The binder covers a mostly helical surface, with adjoining loops, on a winged helix-turn-helix transcriptional regulator from Pseudomonas. The surface mixes aromatic and aliphatic side chains with lysines and polar groups.

Target sequence: MSLNVPEHEIACDGVRCALKATPCRLLQLLLENAEQIVSRRTIYKTIWGYDFDPGTKIIEVQVHYLRGVLAGLKSAFEIRTHRGKGISLQSSVR

The starting design is a minibinder of 84 residues: MSKKEEKILYSIAATIIDLQETIPDNKLLIKALKKLRKEVKKIVKSKSKLSAAFLKDLKSAIDAIEEIIDFAKKHPHAHFPPNQ

Structure prediction before any mutation:
């Protein structure tokens, strides 16, 4: 799986899909920290420039979008929600 | 949750994101988001039997729409997300 951030494009096994800009930035952050939990505070700071967690549901909107994209690509990666801790991008392979 | 329900949630999420990214005028963005909120509320109030997970996620989407509207009202000259 590869991400072309300037083109807002994801590719998996020769299948390519355009991404909306905001979820593309979120996916980039998760890929840079693959297999690690990224906190909600880090996501808000990196993606939207907030110095605090506003307690909003906007991250969940991005995650629902990205899960649909990854499922459509039959990606070996999945986005996992860790209640109270944050979000990770992890391989489906054990 | 069914594949049909999953496709509906994906479409709502994609629409929210698309509206934020393509409508630069916050007054127009608020108007479009209010229209989407109304459509999502119709689904929540439908007589159809909805899975508990789907209903929870629909309500979460309504909350997210309201948060974006509130931000756009408070920051009439700023785009949400502000770091585009």
């Amino acid at each position: 799986m590869s991400l072309n951030v300037p083109e807002h494009e994801i590719a998996c096994d020769g299948v390519r899909c355009a991404l909306k800009a905001t979820p593309c930035r979120l996916l980039q952050l998760l890929l840079e920290n693959a297999e690690q939990i990224v906190s909600r505070r880090t996501i808000y700071k990196t993606i939207w420039g907030y110095d605090f967690d506003p307690g909003t549901k906007i991250i969940e909107v991005q995650v629902h979008y990205l899960r649909g994209v990854l499922a459509g690509l039959k990606s070996a990666f999945e986005i996992r929600t860790h209640r109270g801790k944050g979000i990770s991008l992890q391989s489906s392979v054990r | 949750m069914s594949k049909k329900e999953e496709k509906i949630l994906y479409s709502i999420a994609a629409t929210i994101i698309d509206l934020q990214e393509t409508i630069p005028d916050n007054k127009l963005l608020i108007k479009a988001l209010k229209k989407l909120r109304k459509e999502v509320k119709k689904i929540v109030k439908s007589k159809s039997k909805l899975s508990a997970a789907f209903l929870k996620d629909l309500k979460s989407a309504i909350d997210a729409i309201e948060e974006i509207i509130d931000f756009a009202k408070k920051h009439p000259h700023a785009h949400f997300p502000p770091n585009q």

All structures and effects on binding described here are computed, not measured. Edits are always in the binder, and target residues are marked as such.

## Trial 1

F71K replaces a helix 3 phenylalanine that rests against target Y50. If the binder takes on F71K, its engagement with the target will likely be severely impaired. No reliable complex emerges, possibly because a charged lysine is poorly tolerated beside this aromatic patch.

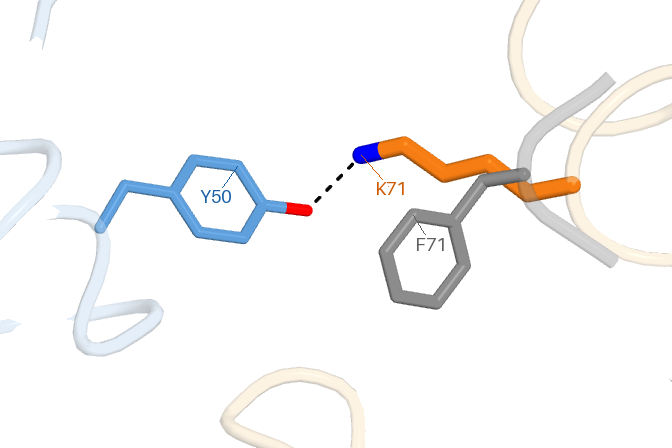
F71K near target Y50, with the old side chain gray, the new one orange and target residues blue. Each close-up shows one of several predicted models, with close polar atoms joined by dashes; the text follows the consensus of the predictions, so the two can differ.

## Trial 2

E21Q alters a helix 1 glutamate that hydrogen-bonds to target T22 and to the backbone of target A21 and T22. The sequence containing E21Q is predicted to bind about as tightly as before. Glutamine only grazes this site, but new contacts from D57 to target H64 and P82 to target Y50 may compensate. The starting design is retained.

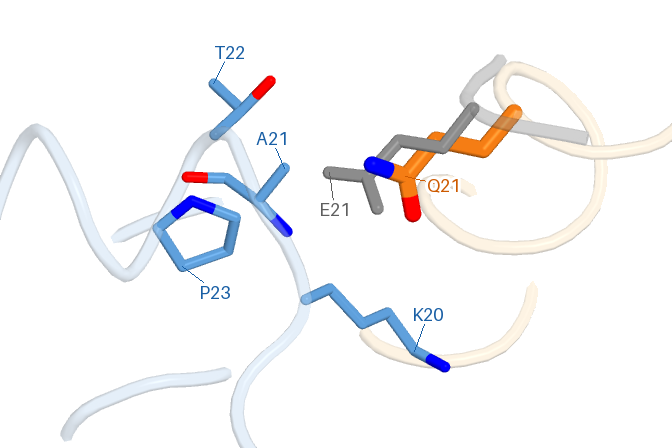
E21Q beside target K20, A21, T22 and P23.

## Trial 3

E21L changes the same glutamate, and Q84E changes the terminal residue, which brushes target A21 and R25. For this variant, predicted affinity declines sharply. No dependable binding geometry is found. Leucine cannot accept the glutamate's hydrogen bonds, a plausible cause, though Q84E may contribute.

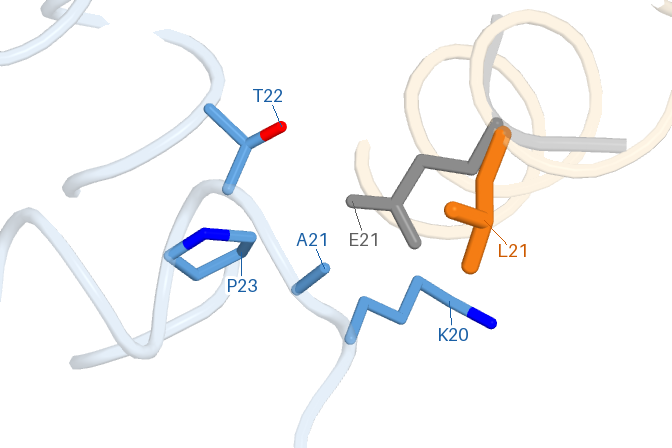
E21L overlaid on the earlier pose, near target A21 and T22.

## Trial 4

Y10H, I17T, E21D and I68L are made together. Y10 lies against target Y65, G68 and V69; I17 against target K20, P23, V61, Q62 and Y65; E21 bonds to target T22; and I68 meets target I58. The prediction, in brief, is much worse. The complex cannot be placed confidently. A smaller, polar residue at the well-enclosed position 17 is one suspect among the four.

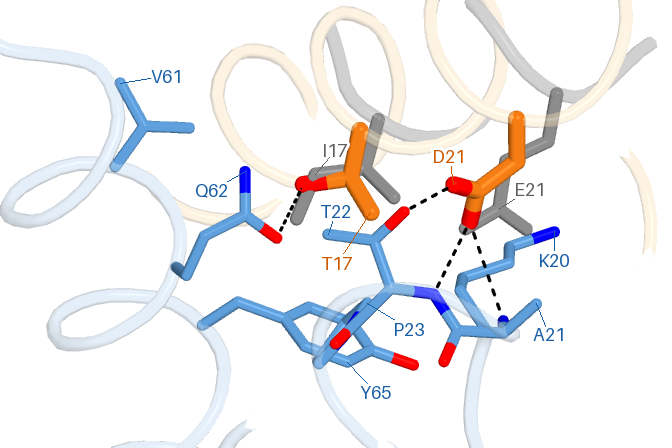
I17T and E21D with target K20 to P23, V61, Q62 and Y65.

## Trial 5

L9S replaces a helix 1 leucine with no stable target contact. The variant's affinity is estimated to be higher than that of the best design so far. S9 hydrogen-bonds to target H64, which probably favors a small polar partner here. Y10 also shifts from target Y65 to H64, and Q20 reaches target I58. L9S is carried forward.

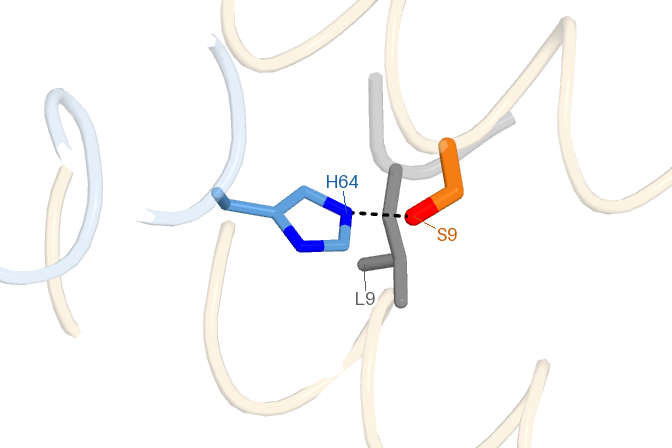
L9S beside target H64.

## Trial 6

This trial combines E21L, D63E, A64K and F80M. E21 bonds to target A21 and T22, D63 forms a salt bridge with target K57, A64 skims target K57 and V61, and F80 contacts target Y50 and I58. With these edits, engagement will likely be greatly weakened. As with the earlier leucine at 21, no credible pose results, although the new lysine could also repel target K57.

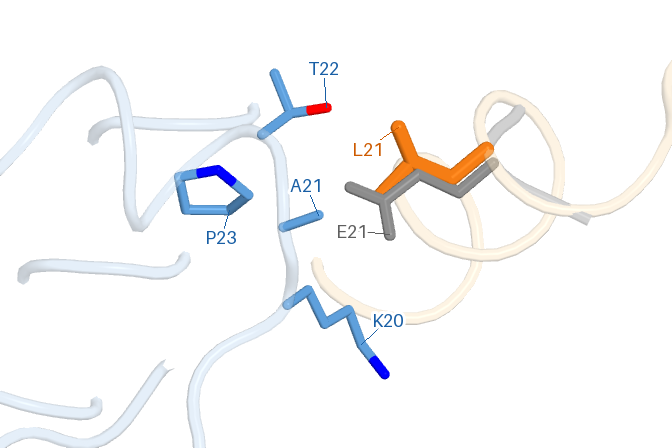
E21L overlaid on the earlier pose, near target K20 to P23.

## Trial 7

E21Q again replaces the glutamate bonded to target A21 and T22, while S60T changes a helix 3 serine that grazes target K57. This sequence is predicted to bind more tightly. T60 packs against target K57, E60 and H64, and D57 gains a hydrogen bond to target H64 as S9 loses its own. Q21 makes little contact. Since E21Q alone was neutral in the starting design, threonine's added methyl group is the likelier source of the gain. Both edits are kept.

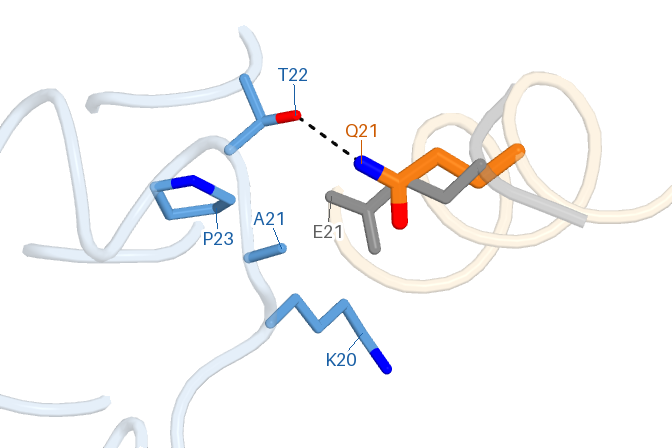
E21Q with target K20, A21, T22 and P23.

## Trial 8

D18L removes a salt bridge to target K20, and A64V enlarges a residue touching target K57. In the C-terminal loop, F80P replaces a ring lying on target Y50, P54 and T56, and P81A a proline on target W48 and I58. Computed affinity falls steeply. The model settles on no trustworthy arrangement, so the lost charge pair and the altered loop remain equally plausible causes.

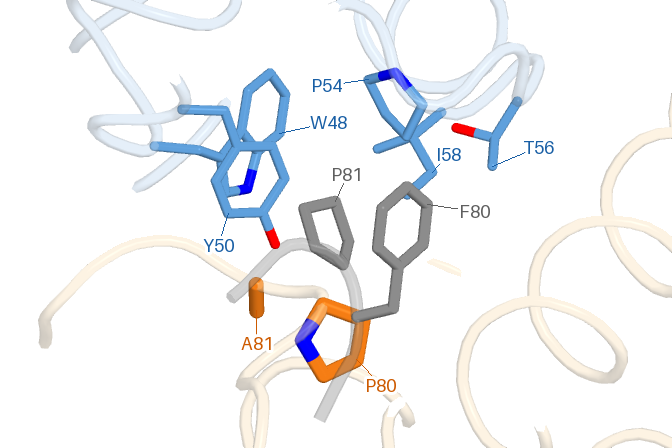
F80P and P81A with target W48, Y50, P54, T56 and I58.

## Trial 9

D57S and T60Q both lie in helix 3, where D57 hydrogen-bonds to target H64 and T60 sits against target K57, E60 and H64. The predicted verdict is far worse. S57 has no steady partner, and Q60 only brushes target K57. S9 regains its bond to target H64, but this apparently cannot offset the loosened helix 3 contacts.

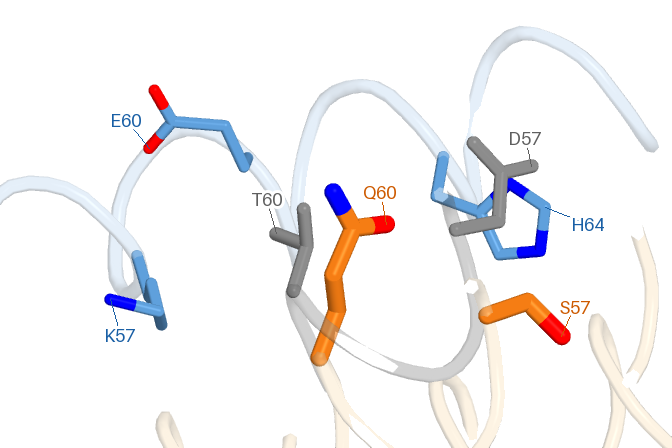
D57S and T60Q near target K57, E60 and H64.

## Trial 10

The edits are S9N, D18T, Q20M and F80L. S9 and Q20 lightly touch target H64 and I58, respectively, D18 pairs with target K20, and F80 covers target Y50, P54 and T56. Affinity is estimated to be far below that of the best design so far. N9 makes no lasting contact, M20 only grazes target I58, and L80 packs against target W48, Y50, P54 and I58. T18 keeps a hydrogen bond to target K20 but cannot form the salt bridge, which may explain part of the loss.

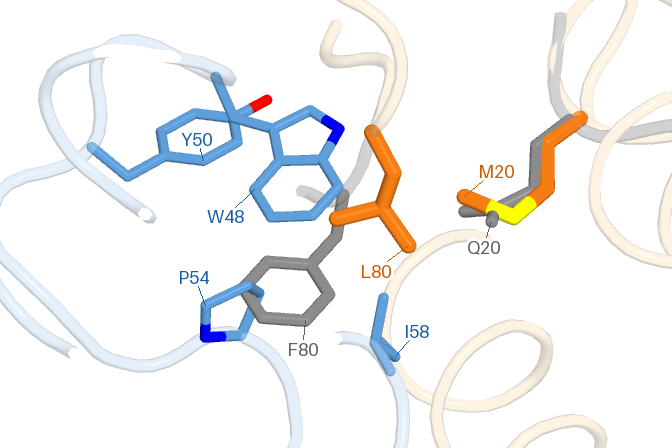
F80L and Q20M near target W48, Y50, P54 and I58, with the old binder overlaid on the new pose.

## Trial 11

A14E changes an alanine against target Y65, and T60V the threonine against target K57, E60 and H64. If the binder takes on both, its engagement will likely be impaired. E14 still meets target Y65, while V60 keeps target E60 and H64 but loses K57. Either a charge crowded against the tyrosine or the missing threonine hydroxyl could be responsible.

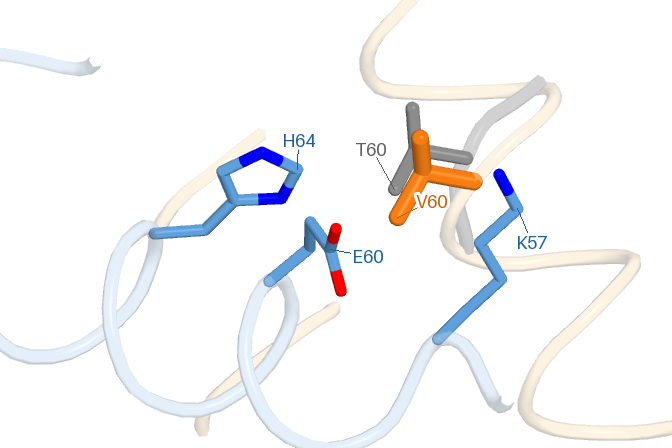
T60V beside target K57, E60 and H64.

## Trial 12

Y10T, Q20M, Q21E and E67T are introduced together. Y10 rests on target Y65 and G68, Q20 and Q21 brush target I58 and T22, respectively, and E67 contacts target T56 and the backbone of target K57. The resulting sequence is predicted to bind more tightly.

E21 recovers its hydrogen bonds to target A21 and T22, M20 packs against target I58, and T67 keeps the backbone bond while also packing on target K57. T10 makes only light contact. Elsewhere, S9 bonds to target H64 in place of D57, D63 pairs with target K57, and F71 meets target Y50. Restored polar bonds and added nonpolar packing plausibly share the gain, though no edit is isolated. All four are carried forward.

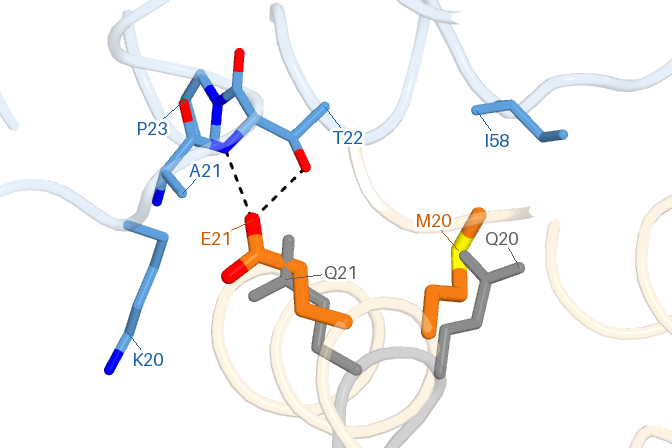
Q21E and Q20M with target K20 to P23 and I58.

## Trial 13

S9L and D18H replace the partners of target H64 and K20. P82S changes a proline on target A21 and T22, and N83H an asparagine whose backbone bonds to target R25 and I47 and whose side chain engages target W48. For this variant, predicted affinity drops markedly. L9 and H18 still touch their partners, but without the hydrogen bond or salt bridge. Neither S82 nor H83 holds a contact, suggesting that the tail has lost its anchorage.

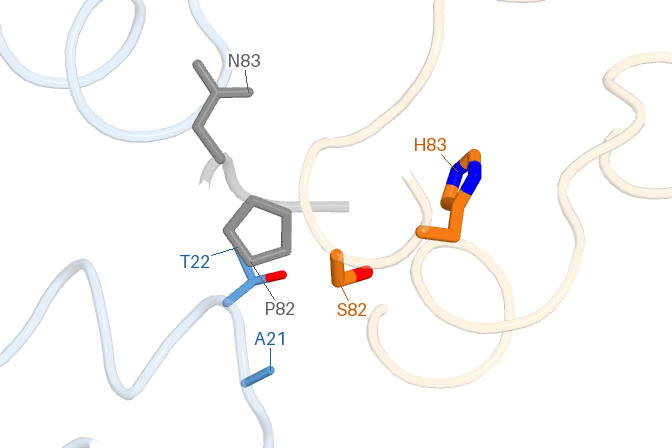
N83H and P82S near target A21 and T22, with the old binder overlaid on the new pose.

## Trial 14

D57A and A64Q alter residues that skim target H64 and target K57 and V61, respectively. F80W enlarges a residue that packs on target I58 and bonds through its backbone to target W48, and P82L replaces the proline on target A21 and T22. In short, the prediction is much worse. No convincing complex forms, perhaps because the larger side chains crowd the interface.

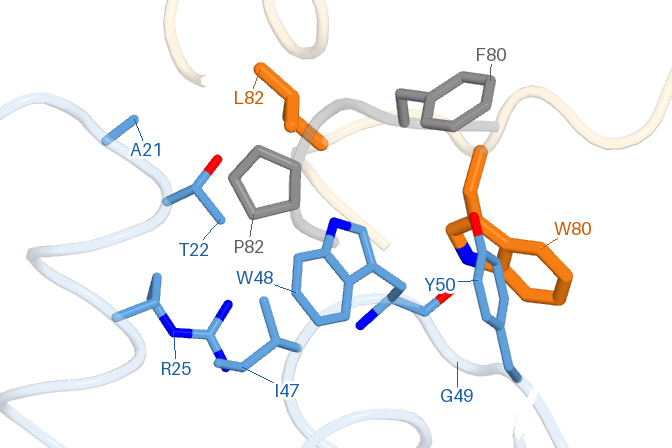
P82L and F80W overlaid on the earlier pose, near target A21, T22, R25 and I47 to Y50.

## Trial 15

A14V enlarges the alanine on target Y65, and E21D shortens the glutamate bonded to target A21 and T22. Affinity is estimated to be lower than that of the best design so far. D21 keeps the bond to the target T22 side chain but loses those to the backbone, probably for lack of reach. V14 stays on target Y65 while A13 loses that contact, so added bulk may also matter.

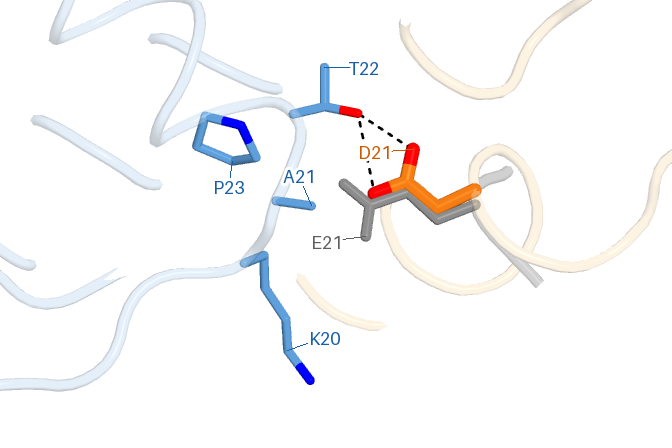
E21D beside target K20, A21, T22 and P23.

## Trial 16

F80Y adds a hydroxyl to the ring that packs against target I58. With this edit, engagement will likely be weakened. Y80 keeps the backbone bond to target W48 but packs on that tryptophan instead. I68 also loses target I58, and P82 loses target A21. The hydroxyl may suit the nonpolar site poorly, displacing the ring and its neighbors.

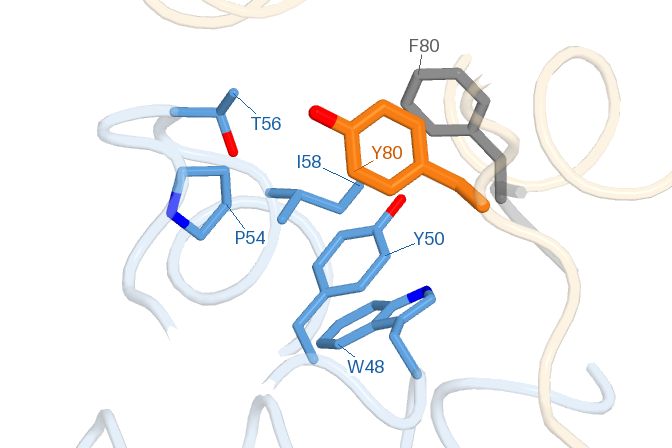
F80Y among target W48, Y50, P54, T56 and I58.

## Trial 17

A14G and M20L change residues lying on target Y65 and I58, respectively. K59N changes one with no steady target contact, and P81G one that grazes target W48. This sequence is predicted to bind with essentially unchanged tightness. L20 maintains the packing on target I58, G14 and G81 make only light contacts, and N59 stays clear. Preserved nonpolar packing without new crowding may explain the tolerance. These edits are not adopted.

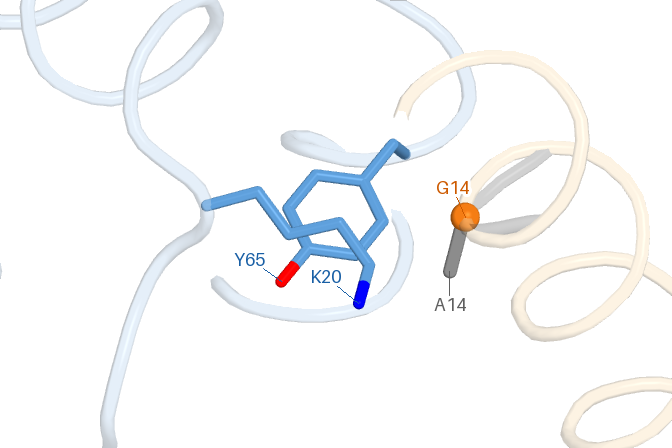
A14G near target K20 and Y65.

## The final design and the target's preferences

The best design is that of trial 12, which carries L9S, Y10T, Q20M, S60T and E67T, with glutamate restored at 21. It has a confidently modelled interface and is predicted to bind far better than the starting design.

Final sequence: MSKKEEKISTSIAATIIDLMETIPDNKLLIKALKKLRKEVKKIVKSKSKLSAAFLKDLKTAIDAIETIIDFAKKHPHAHFPPNQ

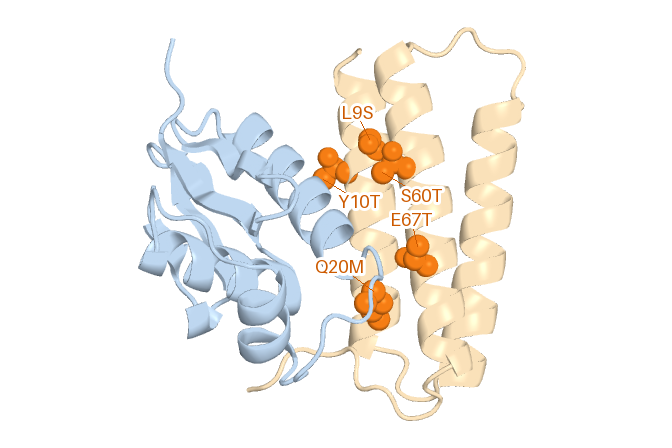
The final complex, with the target pale blue, the binder pale orange and side chains that differ from the start as orange spheres.

The predictions favor a nonpolar center on helix 1, with I16 and I17 against target V61, small residues at 13 and 14 against target Y65, and methionine or leucine at 20 against target I58. Polar partners flank it: serine at 9 for target H64, aspartate at 18 for target K20, and glutamate at 21 for target A21 and T22, where glutamine is also tolerated.

On helix 3, the favored design has threonines at 60 and 67, D63 paired with target K57, I68 on target I58, and an aromatic F71 on target Y50, F52, P54 and T56. In the tail, F80, P82 and N83 hold the loop against target W48 and the surrounding surface.

The clearest changes to avoid, each tested alone, are lysine at 71 and tyrosine at 80. Evidence from combined edits also disfavors leucine or aspartate at 21, loss of the charge at 18, larger residues at 14 and 64, and replacement of P82 or N83.